# Swapping residues in a minibinder against a colicin D immunity protein domain

The target is a colicin D immunity protein domain-containing protein from Mycobacteriales.

Target sequence: MMADGRADVSRMLAVYEPLLRAFVSGELSADNFEAAYLAKFKQDRSQVPGPEFEVLDGLFADVDDYVADAVLRERAGGLDAEQLRDRARAAYTRLYESRPGPGRV

Starting minibinder: MKKEVKEAIKEFIEAARENGLSIELVKEYKKKILKVVEETGEDEFDKNWIKRQFKKVFKLIKKGKADEEAAIELLVEKFKKEIEREEN

Co-folded model of the target and the binder:
């Protein structure tokens, strides 16, 4: 069933912002981000359908494709830590930074 | 994740260590683990995540993107990490 759209979306986004910011800034390792994001996404009761959720869901899929062990990644594929961070940065920009412009940098 | 499902996953991990990494072992434990998932009424997220891990292994092997041993090692590592996270 539909919830009150804008307020529900804002609540959902607030749940993820600190975690994404910490990873994008370099404060968290990819391994720690993997564990935290999987746990948060699994247990999140604020999720609401929409384009914002699609971004979070896509990032969940990226986290699930992260492979920390370089030898195993070479043999089986997957994202490395910096590729995952790039995916998280793109998600963060899209969800929390409406549009970077010349006057904002 | 329910205790019974975690124990079944641990059994798979140990069997892989003792018996080697073969697709036959993966098929055997896929059946066993998913039976436990259904019997315990595991929540939909964990059920789908477990199914996704097995599906990924078969897809990697079928498409030739990984040799059989590497694909199974990835599966075992994913399960080991999840068990460690659940128990911490």
């Amino acid at each position: 069933m539909m919830a009150d759209g804008r307020a529900d979306v804002s609540r959902m986004l607030a749940v993820y912002e600190p975690l994404l910011r910490a990873f994008v800034s370099g404060e968290l390792s990819a391994d720690n981000f993997e564990a935290a994001y999987l746990a948060k996404f699994k247990q999140d009761r604020s999720q609401v359908p929409g384009p914002e959720f699609e971004v979070l869901d896509g990032l969940f899929a990226d986290v699930d494709d992260y492979v920390a062990d370089a030898v195993l990644r070479e043999r089986a594929g997957g994202l490395d830590a910096e590729q995952l961070r790039d995916r998280a940065r793109a998600a963060y920009t899209r969800l929390y930074e409406s549009r970077p412009g010349p006057g904002r940098v | 994740m329910k205790k019974e499902v975690k124990e079944a996953i641990k059994e798979f991990i140990e069997a892989a260590r003792e018996n080697g990494l073969s697709i036959e072992l993966v098929k055997e434990y896929k059946k066993k683990i998913l039976k436990v998932v259904e019997e315990t009424g595991e929540d939909e997220f964990d059920k789908n995540w477990i199914k996704r891990q097995f599906k990924k292994v078969f897809k990697l092997i079928k498409k030739g993107k990984a040799d059989e041993e590497a694909a199974i090692e990835l599966l075992v590592e994913k399960f080991k990490k999840e068990i460690e996270r659940e128990e911490n």

All structures and binding outcomes described here are computed predictions, not measurements.

## Trial 1: F45E + W49H + R85L

The starting design is the first baseline. Its Phe45 rests against target Phe41, Lys42 and Phe60, Trp49 hydrogen-bonds to target Asp64, and Arg85 meets target Ala35. The swaps are computed to be unfavorable and are dropped. His49 and Leu85 find nonpolar partners, but Glu45 only grazes the target, suggesting that a carboxylate suits this aromatic patch poorly.

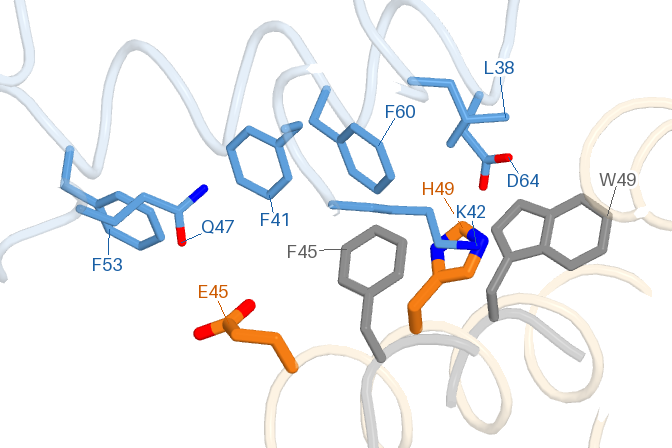
F45E and W49H near target Phe41, Lys42, Phe60 and Asp64, with old side chains gray, new ones orange and target residues blue. These views use one predicted model apiece and draw its polar contacts as dashes; the discussion ignores those that don't recur across predictions.

## Trial 2: M1Y + L60W + K78M

Binder Met1 and Leu60 make only glancing contacts, whereas Lys78 pairs with target Glu34 and hydrogen-bonds to the target backbone at Asp64 and Tyr66. The variant greatly underperforms in silico and cannot be placed reliably. Methionine can make none of lysine's polar bonds, a plausible cause.

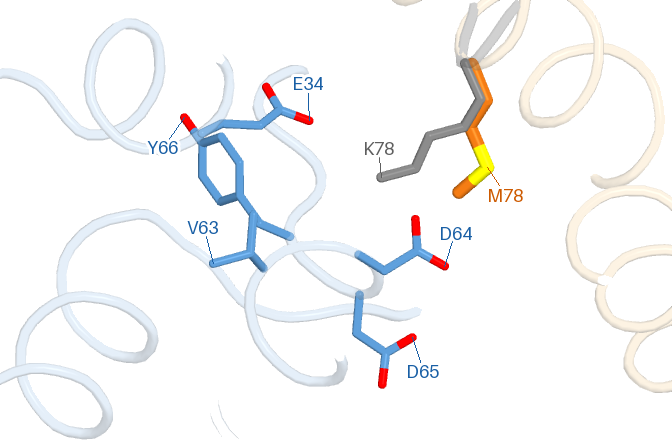
K78M overlaid on the baseline pose, near target Glu34, Asp64 and Tyr66.

## Trial 3: R52M + K59Q + E77Y

Binder Arg52 forms salt bridges with target Asp64 and Asp65, Lys59 has no lasting partner, and Glu77 brushes target Leu72. The swaps are predicted to be helpful, and all enter the baseline.

Tyr77 lies against target Val67 and Leu72 and hydrogen-bonds to the target backbone at Ala68. A ring that covers nonpolar surface while anchoring its hydroxyl probably outweighs the loss of Arg52's salt bridges, though no swap is tested alone. Binder Lys78 also shifts its salt bridge from target Glu34 to Asp64.

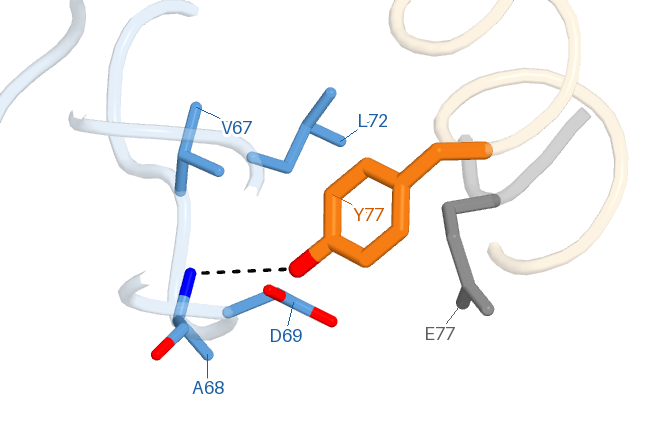
E77Y beside target Val67, Ala68 and Leu72.

## Trial 4: M52Y + Y77E + R85G

Binder Met52 skims target Phe60 and Asp64, Tyr77 covers target Val67 and Leu72, and Arg85 now pairs with target Glu34. This set is computed to be strongly unfavorable. Tyr52 reaches target Asp64, but Glu77 and Glu34's former partner, now Gly85, hold no contacts. Those losses likely dominate, and glycine may also loosen helix 4.

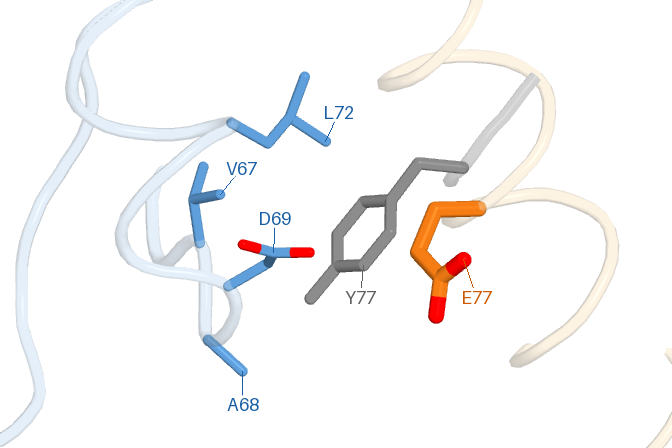
Y77E beside target Val67, Ala68 and Leu72.

## Trial 5: E69W + A70Q + E73W

Binder Glu69, Ala70 and Glu73 surround target Arg75, with Glu73 forming a salt bridge. The swaps are predicted to be very harmful, leaving no dependable pose. Removing negative charge and adding bulk beside the arginine may both contribute.

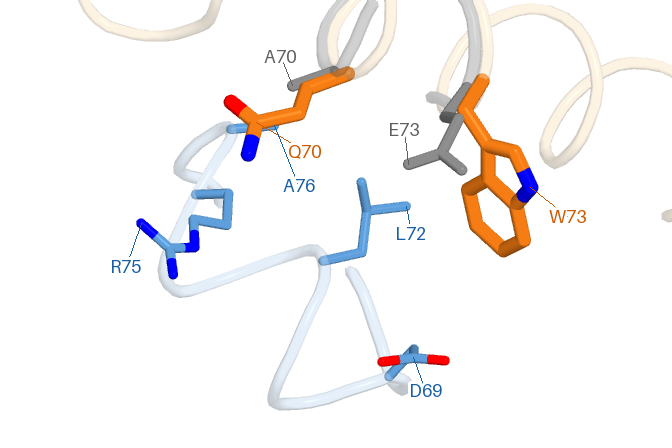
A70Q and E73W near target Leu72 and Arg75.

## Trial 6: M1Q + A70V + L74I

Binder Met1 grazes target Lys42, Ala70 abuts target Arg75, and Leu74 sits against target Leu72 and Ala76. In silico, the variant underperforms badly, and its placement is uncertain. Valine and isoleucine branch close to the backbone, which may disturb helix 4 or its fit.

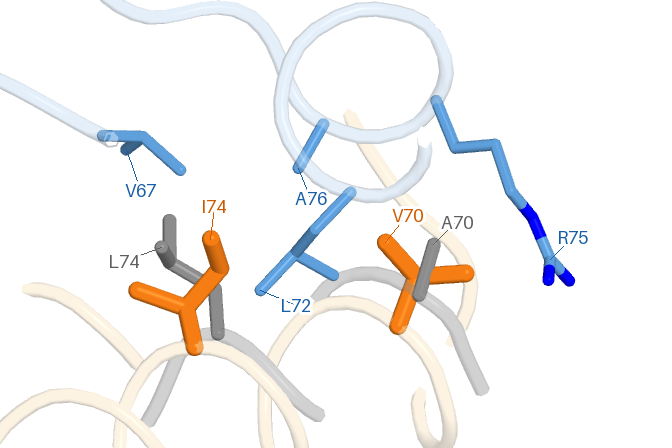
L74I and A70V near target Leu72, Arg75 and Ala76.

## Trial 7: W49H + L74W + Y77L

Binder Trp49 hydrogen-bonds to target Asp64, while Leu74 and Tyr77 share the surface around target Leu72. The combination is computed to be highly unfavorable. No trustworthy pose emerges, but tryptophan may fit poorly at position 74, and leucine cannot supply tyrosine's hydrogen bond.

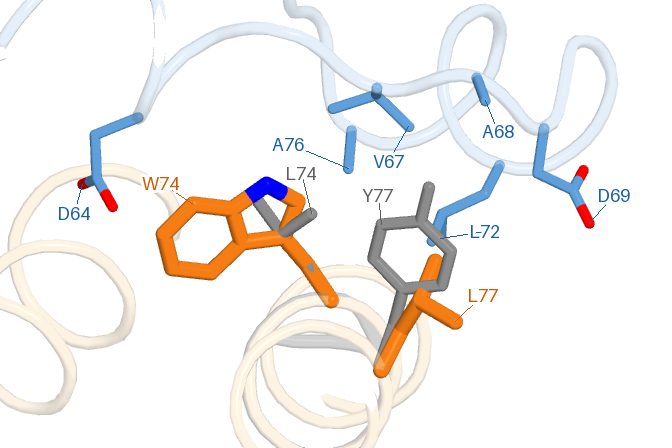
L74W and Y77L overlaid on the baseline pose, near target Val67, Leu72 and Ala76.

## Trial 8: E69K + K81R + R85Y

Binder Glu69 lies at the edge of target Arg75, and both Lys81 and Arg85 pair with target Glu34. Predicted to be very harmful, the swaps leave the complex unresolved. Tyr85 gives up a charge suited to the glutamate, and Lys69 might repel the target's arginine.

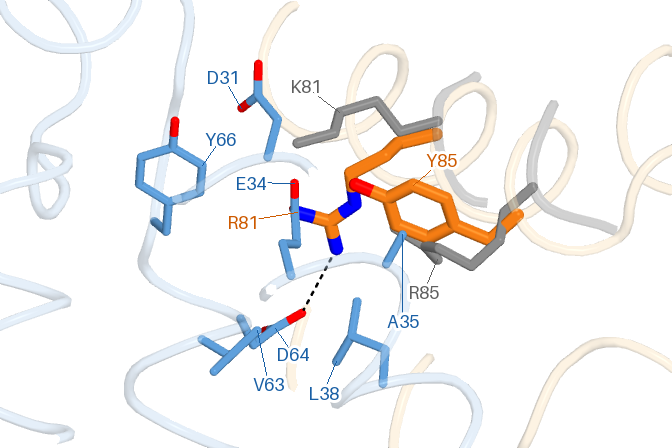
R85Y and K81R near target Glu34, Ala35 and Leu38.

## Trial 9: Q53S + D67P + L74A

Binder Gln53 hydrogen-bonds to target Asp64, Asp67 pairs with target Arg75, and Leu74 contacts target Leu72 and Ala76. The variant underperforms by a wide margin in silico, with no reliable placement. Serine and alanine may be too short to reach the old partners, and proline could reshape the binder's loop.

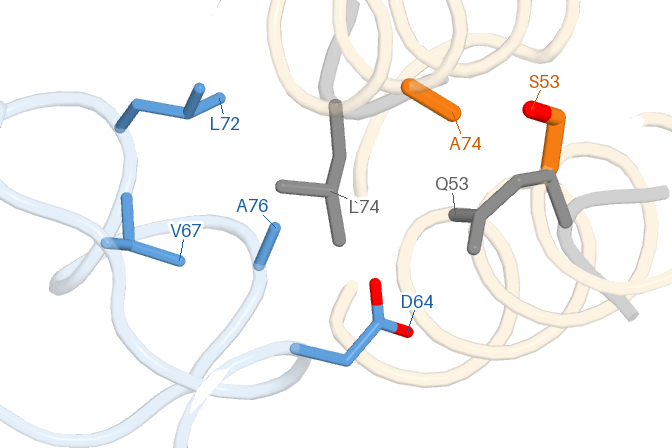
L74A and Q53S overlaid on the baseline pose, near target Asp64, Leu72 and Ala76.

## Trial 10: A66S + Y77V + R85A

Binder Ala66 touches target Ala76, Tyr77 covers target Val67 and Leu72, and Arg85 spans target Glu34, Ala35 and Leu38. The set is computed to be unfavorable. Ser66 gains a hydrogen bond to the target backbone at Arg75, but Val77 hardly reaches the target and Ala85 loses touch. The shortened side chains apparently cost more than the new bond returns.

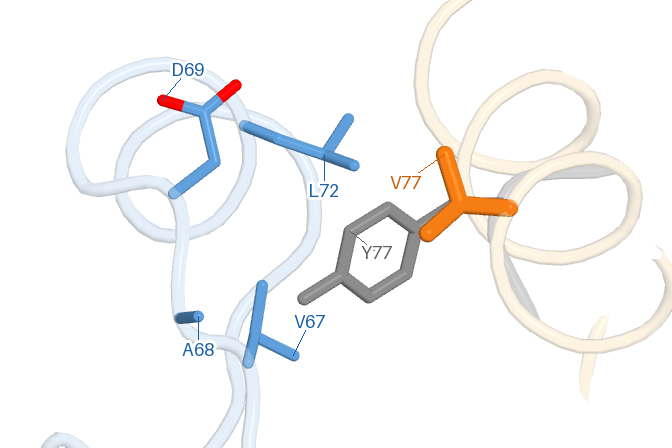
Y77V beside target Val67, Ala68 and Leu72.

## Trial 11: F45D + Y77I + R85W

Binder Phe45 meets the target's aromatic patch, Tyr77 its Val67 and Leu72, and Arg85 its Glu34. These swaps are predicted to be severely harmful. Asp45 and Ile77 keep only faint contacts, and Trp85 finds no stable partner. Hydrophobicity alone seems an inadequate substitute for tyrosine's reach or arginine's charge.

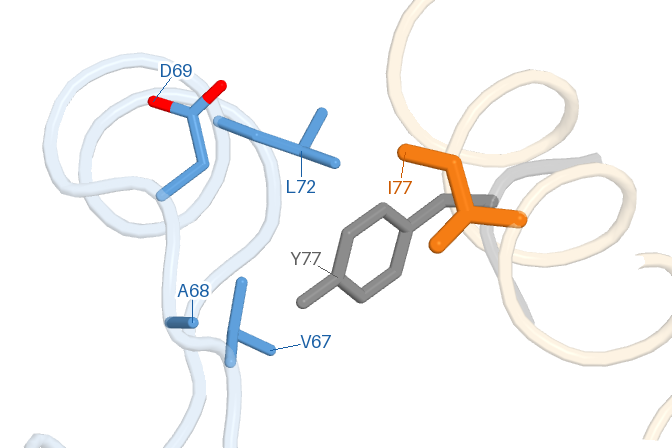
Y77I beside target Val67, Ala68 and Leu72.

## Trial 12: Q53K + L60Y + A70I

Binder Gln53 hydrogen-bonds to target Asp64, Leu60 brushes target Ala76, and Ala70 abuts target Arg75. The variant underperforms in silico. Lys53 gains a salt bridge to target Asp64 and Ile70 extends to target Ala76, yet binder Trp49, Ala66 and Asp67 each lose an interaction. The new contacts may come at their neighbors' expense.

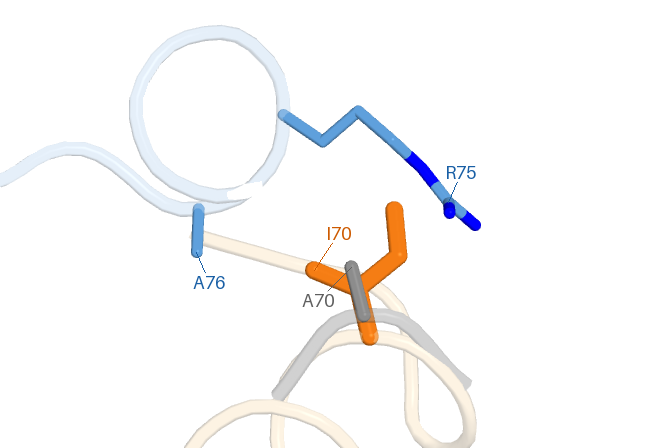
A70I beside target Arg75 and Ala76.

## Trial 13: W49N + D67W + K78Y

Binder Trp49 and Lys78 both bond to target Asp64, and Asp67 pairs with target Arg75. Replacing them is computed to be strongly unfavorable, and the pose becomes uncertain. Weakening the polar network around target Asp64 is a likely cause.

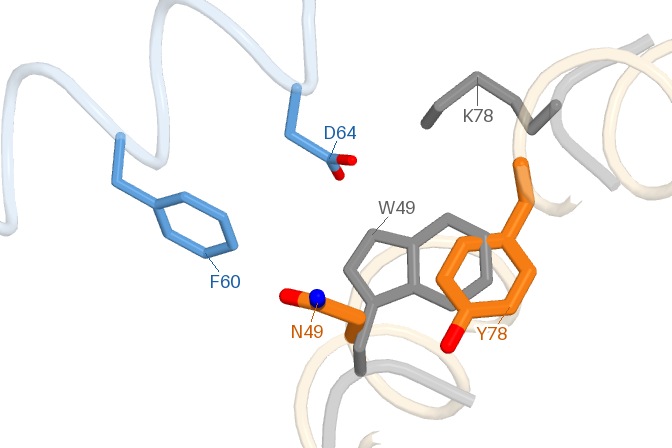
K78Y and W49N overlaid on the baseline pose, near target Phe60 and Asp64.

## Trial 14: K56E + K65Q + Y77N

Binder Lys56 bridges target Asp64 and Asp65, Lys65 skims target Arg75, and Tyr77 covers target Val67 and Leu72. The variant underperforms sharply in silico and has no credible pose. Glu56 would face two like charges, while Asn77 lacks a ring to cover the nonpolar surface.

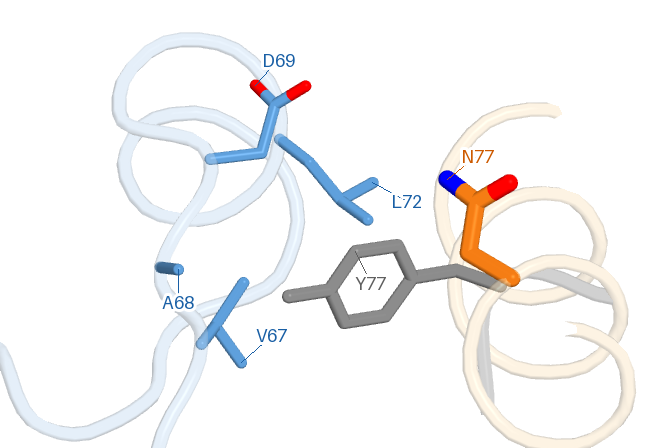
Y77N overlaid on the baseline pose, near target Val67, Ala68 and Leu72.

## Trial 15: D43N + K55E + D67S

In the binder's loops, Asp43 grazes target Lys42 and Asp67 forms a salt bridge with target Arg75. Lys55, on helix 3, has no regular partner. The swaps are computed to be favorable and join the baseline.

Asn43 and Glu55 make no persistent contact, and Ser67 only brushes target Arg75. The contacts do not explain the gain, although that salt bridge appears dispensable.

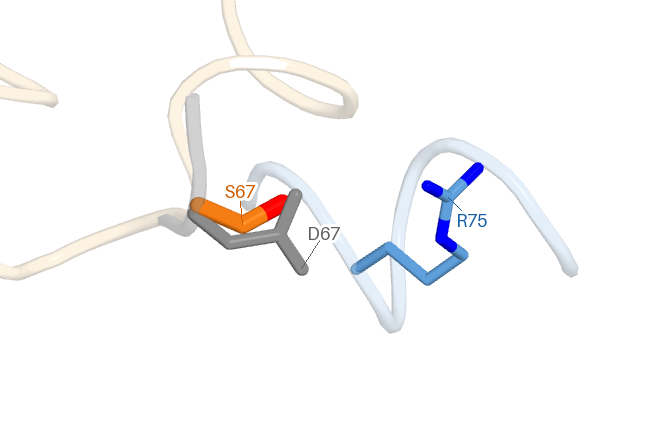
D67S beside target Arg75.

## Trial 16: A70E + L74M + Y77L

Binder Ala70, Leu74 and Tyr77 line one face of helix 4, opposite target Val67, Leu72, Arg75 and Ala76. Changing them together is predicted to be very harmful, with no reliable complex. Methionine and leucine are both nonpolar, so shape, the missing hydroxyl or the charge on Glu70 may be responsible.

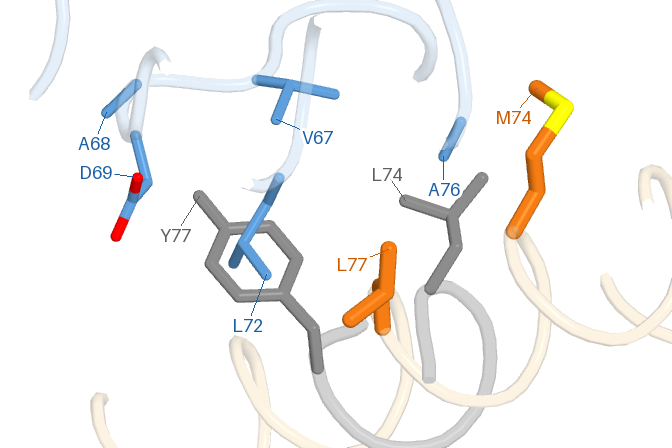
Y77L and L74M near target Val67, Leu72 and Ala76.

## Trial 17: K56Y + A66F + L74F

Binder Lys56 pairs with target Asp64 and Asp65, while Ala66 and Leu74 both touch target Ala76. The variant greatly underperforms in silico, and its position is unresolved. Tyr56 cannot form salt bridges, and the phenylalanines may crowd target Ala76.

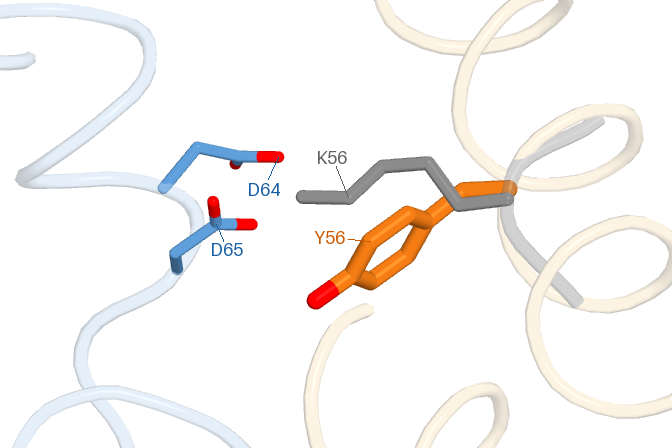
K56Y overlaid on the baseline pose, near target Asp64 and Asp65.

## Final design: D43N + R52M + K55E + K59Q + D67S + E77Y

The best design carries the swaps from trials 3 and 15. It far outperforms the start in silico, and its interface is predicted with confidence.

Final minibinder: MKKEVKEAIKEFIEAARENGLSIELVKEYKKKILKVVEETGENEFDKNWIKMQFEKVFQLIKKGKASEEAAIELLVYKFKKEIEREEN

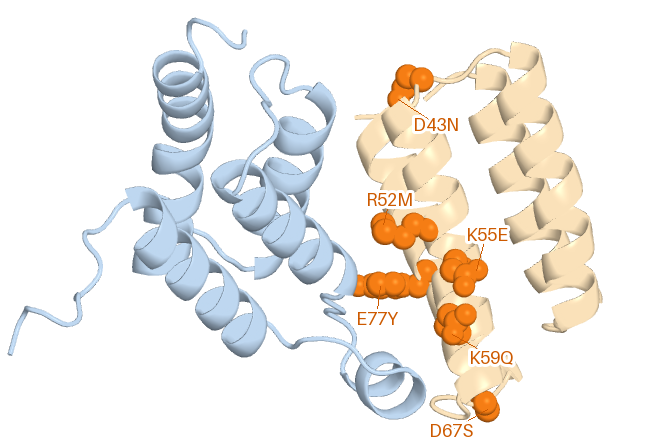
The final complex, with the target pale blue, the binder pale orange and side chains that differ from the start as orange spheres.

## What the predictions favor against this target

Because swaps always come in groups, preferences at single positions are inferences.

The predictions favor well-fitted cover for two nonpolar patches. Binder Phe45 supplies an aromatic ring for target Phe41 and Phe60, with Met52 alongside. Binder Leu74 and Tyr77 cover target Val67, Leu72 and Ala76, and the tyrosine adds a hydrogen bond to the target backbone.

The target's acids call for positive charges and hydrogen-bond donors. Binder Lys56, Lys78, Trp49 and Gln53 gather around target Asp64, while binder Lys81 and Arg85 face target Glu34. Conversely, binder Asp46 and Glu86 pair with target Lys42, and binder Glu73 with target Arg75.

On the binder, the predictions argue against acids at positions 45 and 56, side chains larger than alanine at 66 and 70, loss of positive charge at 56, 78 or 85, and every tested replacement for Leu74 or Tyr77, even the hydrophobic ones.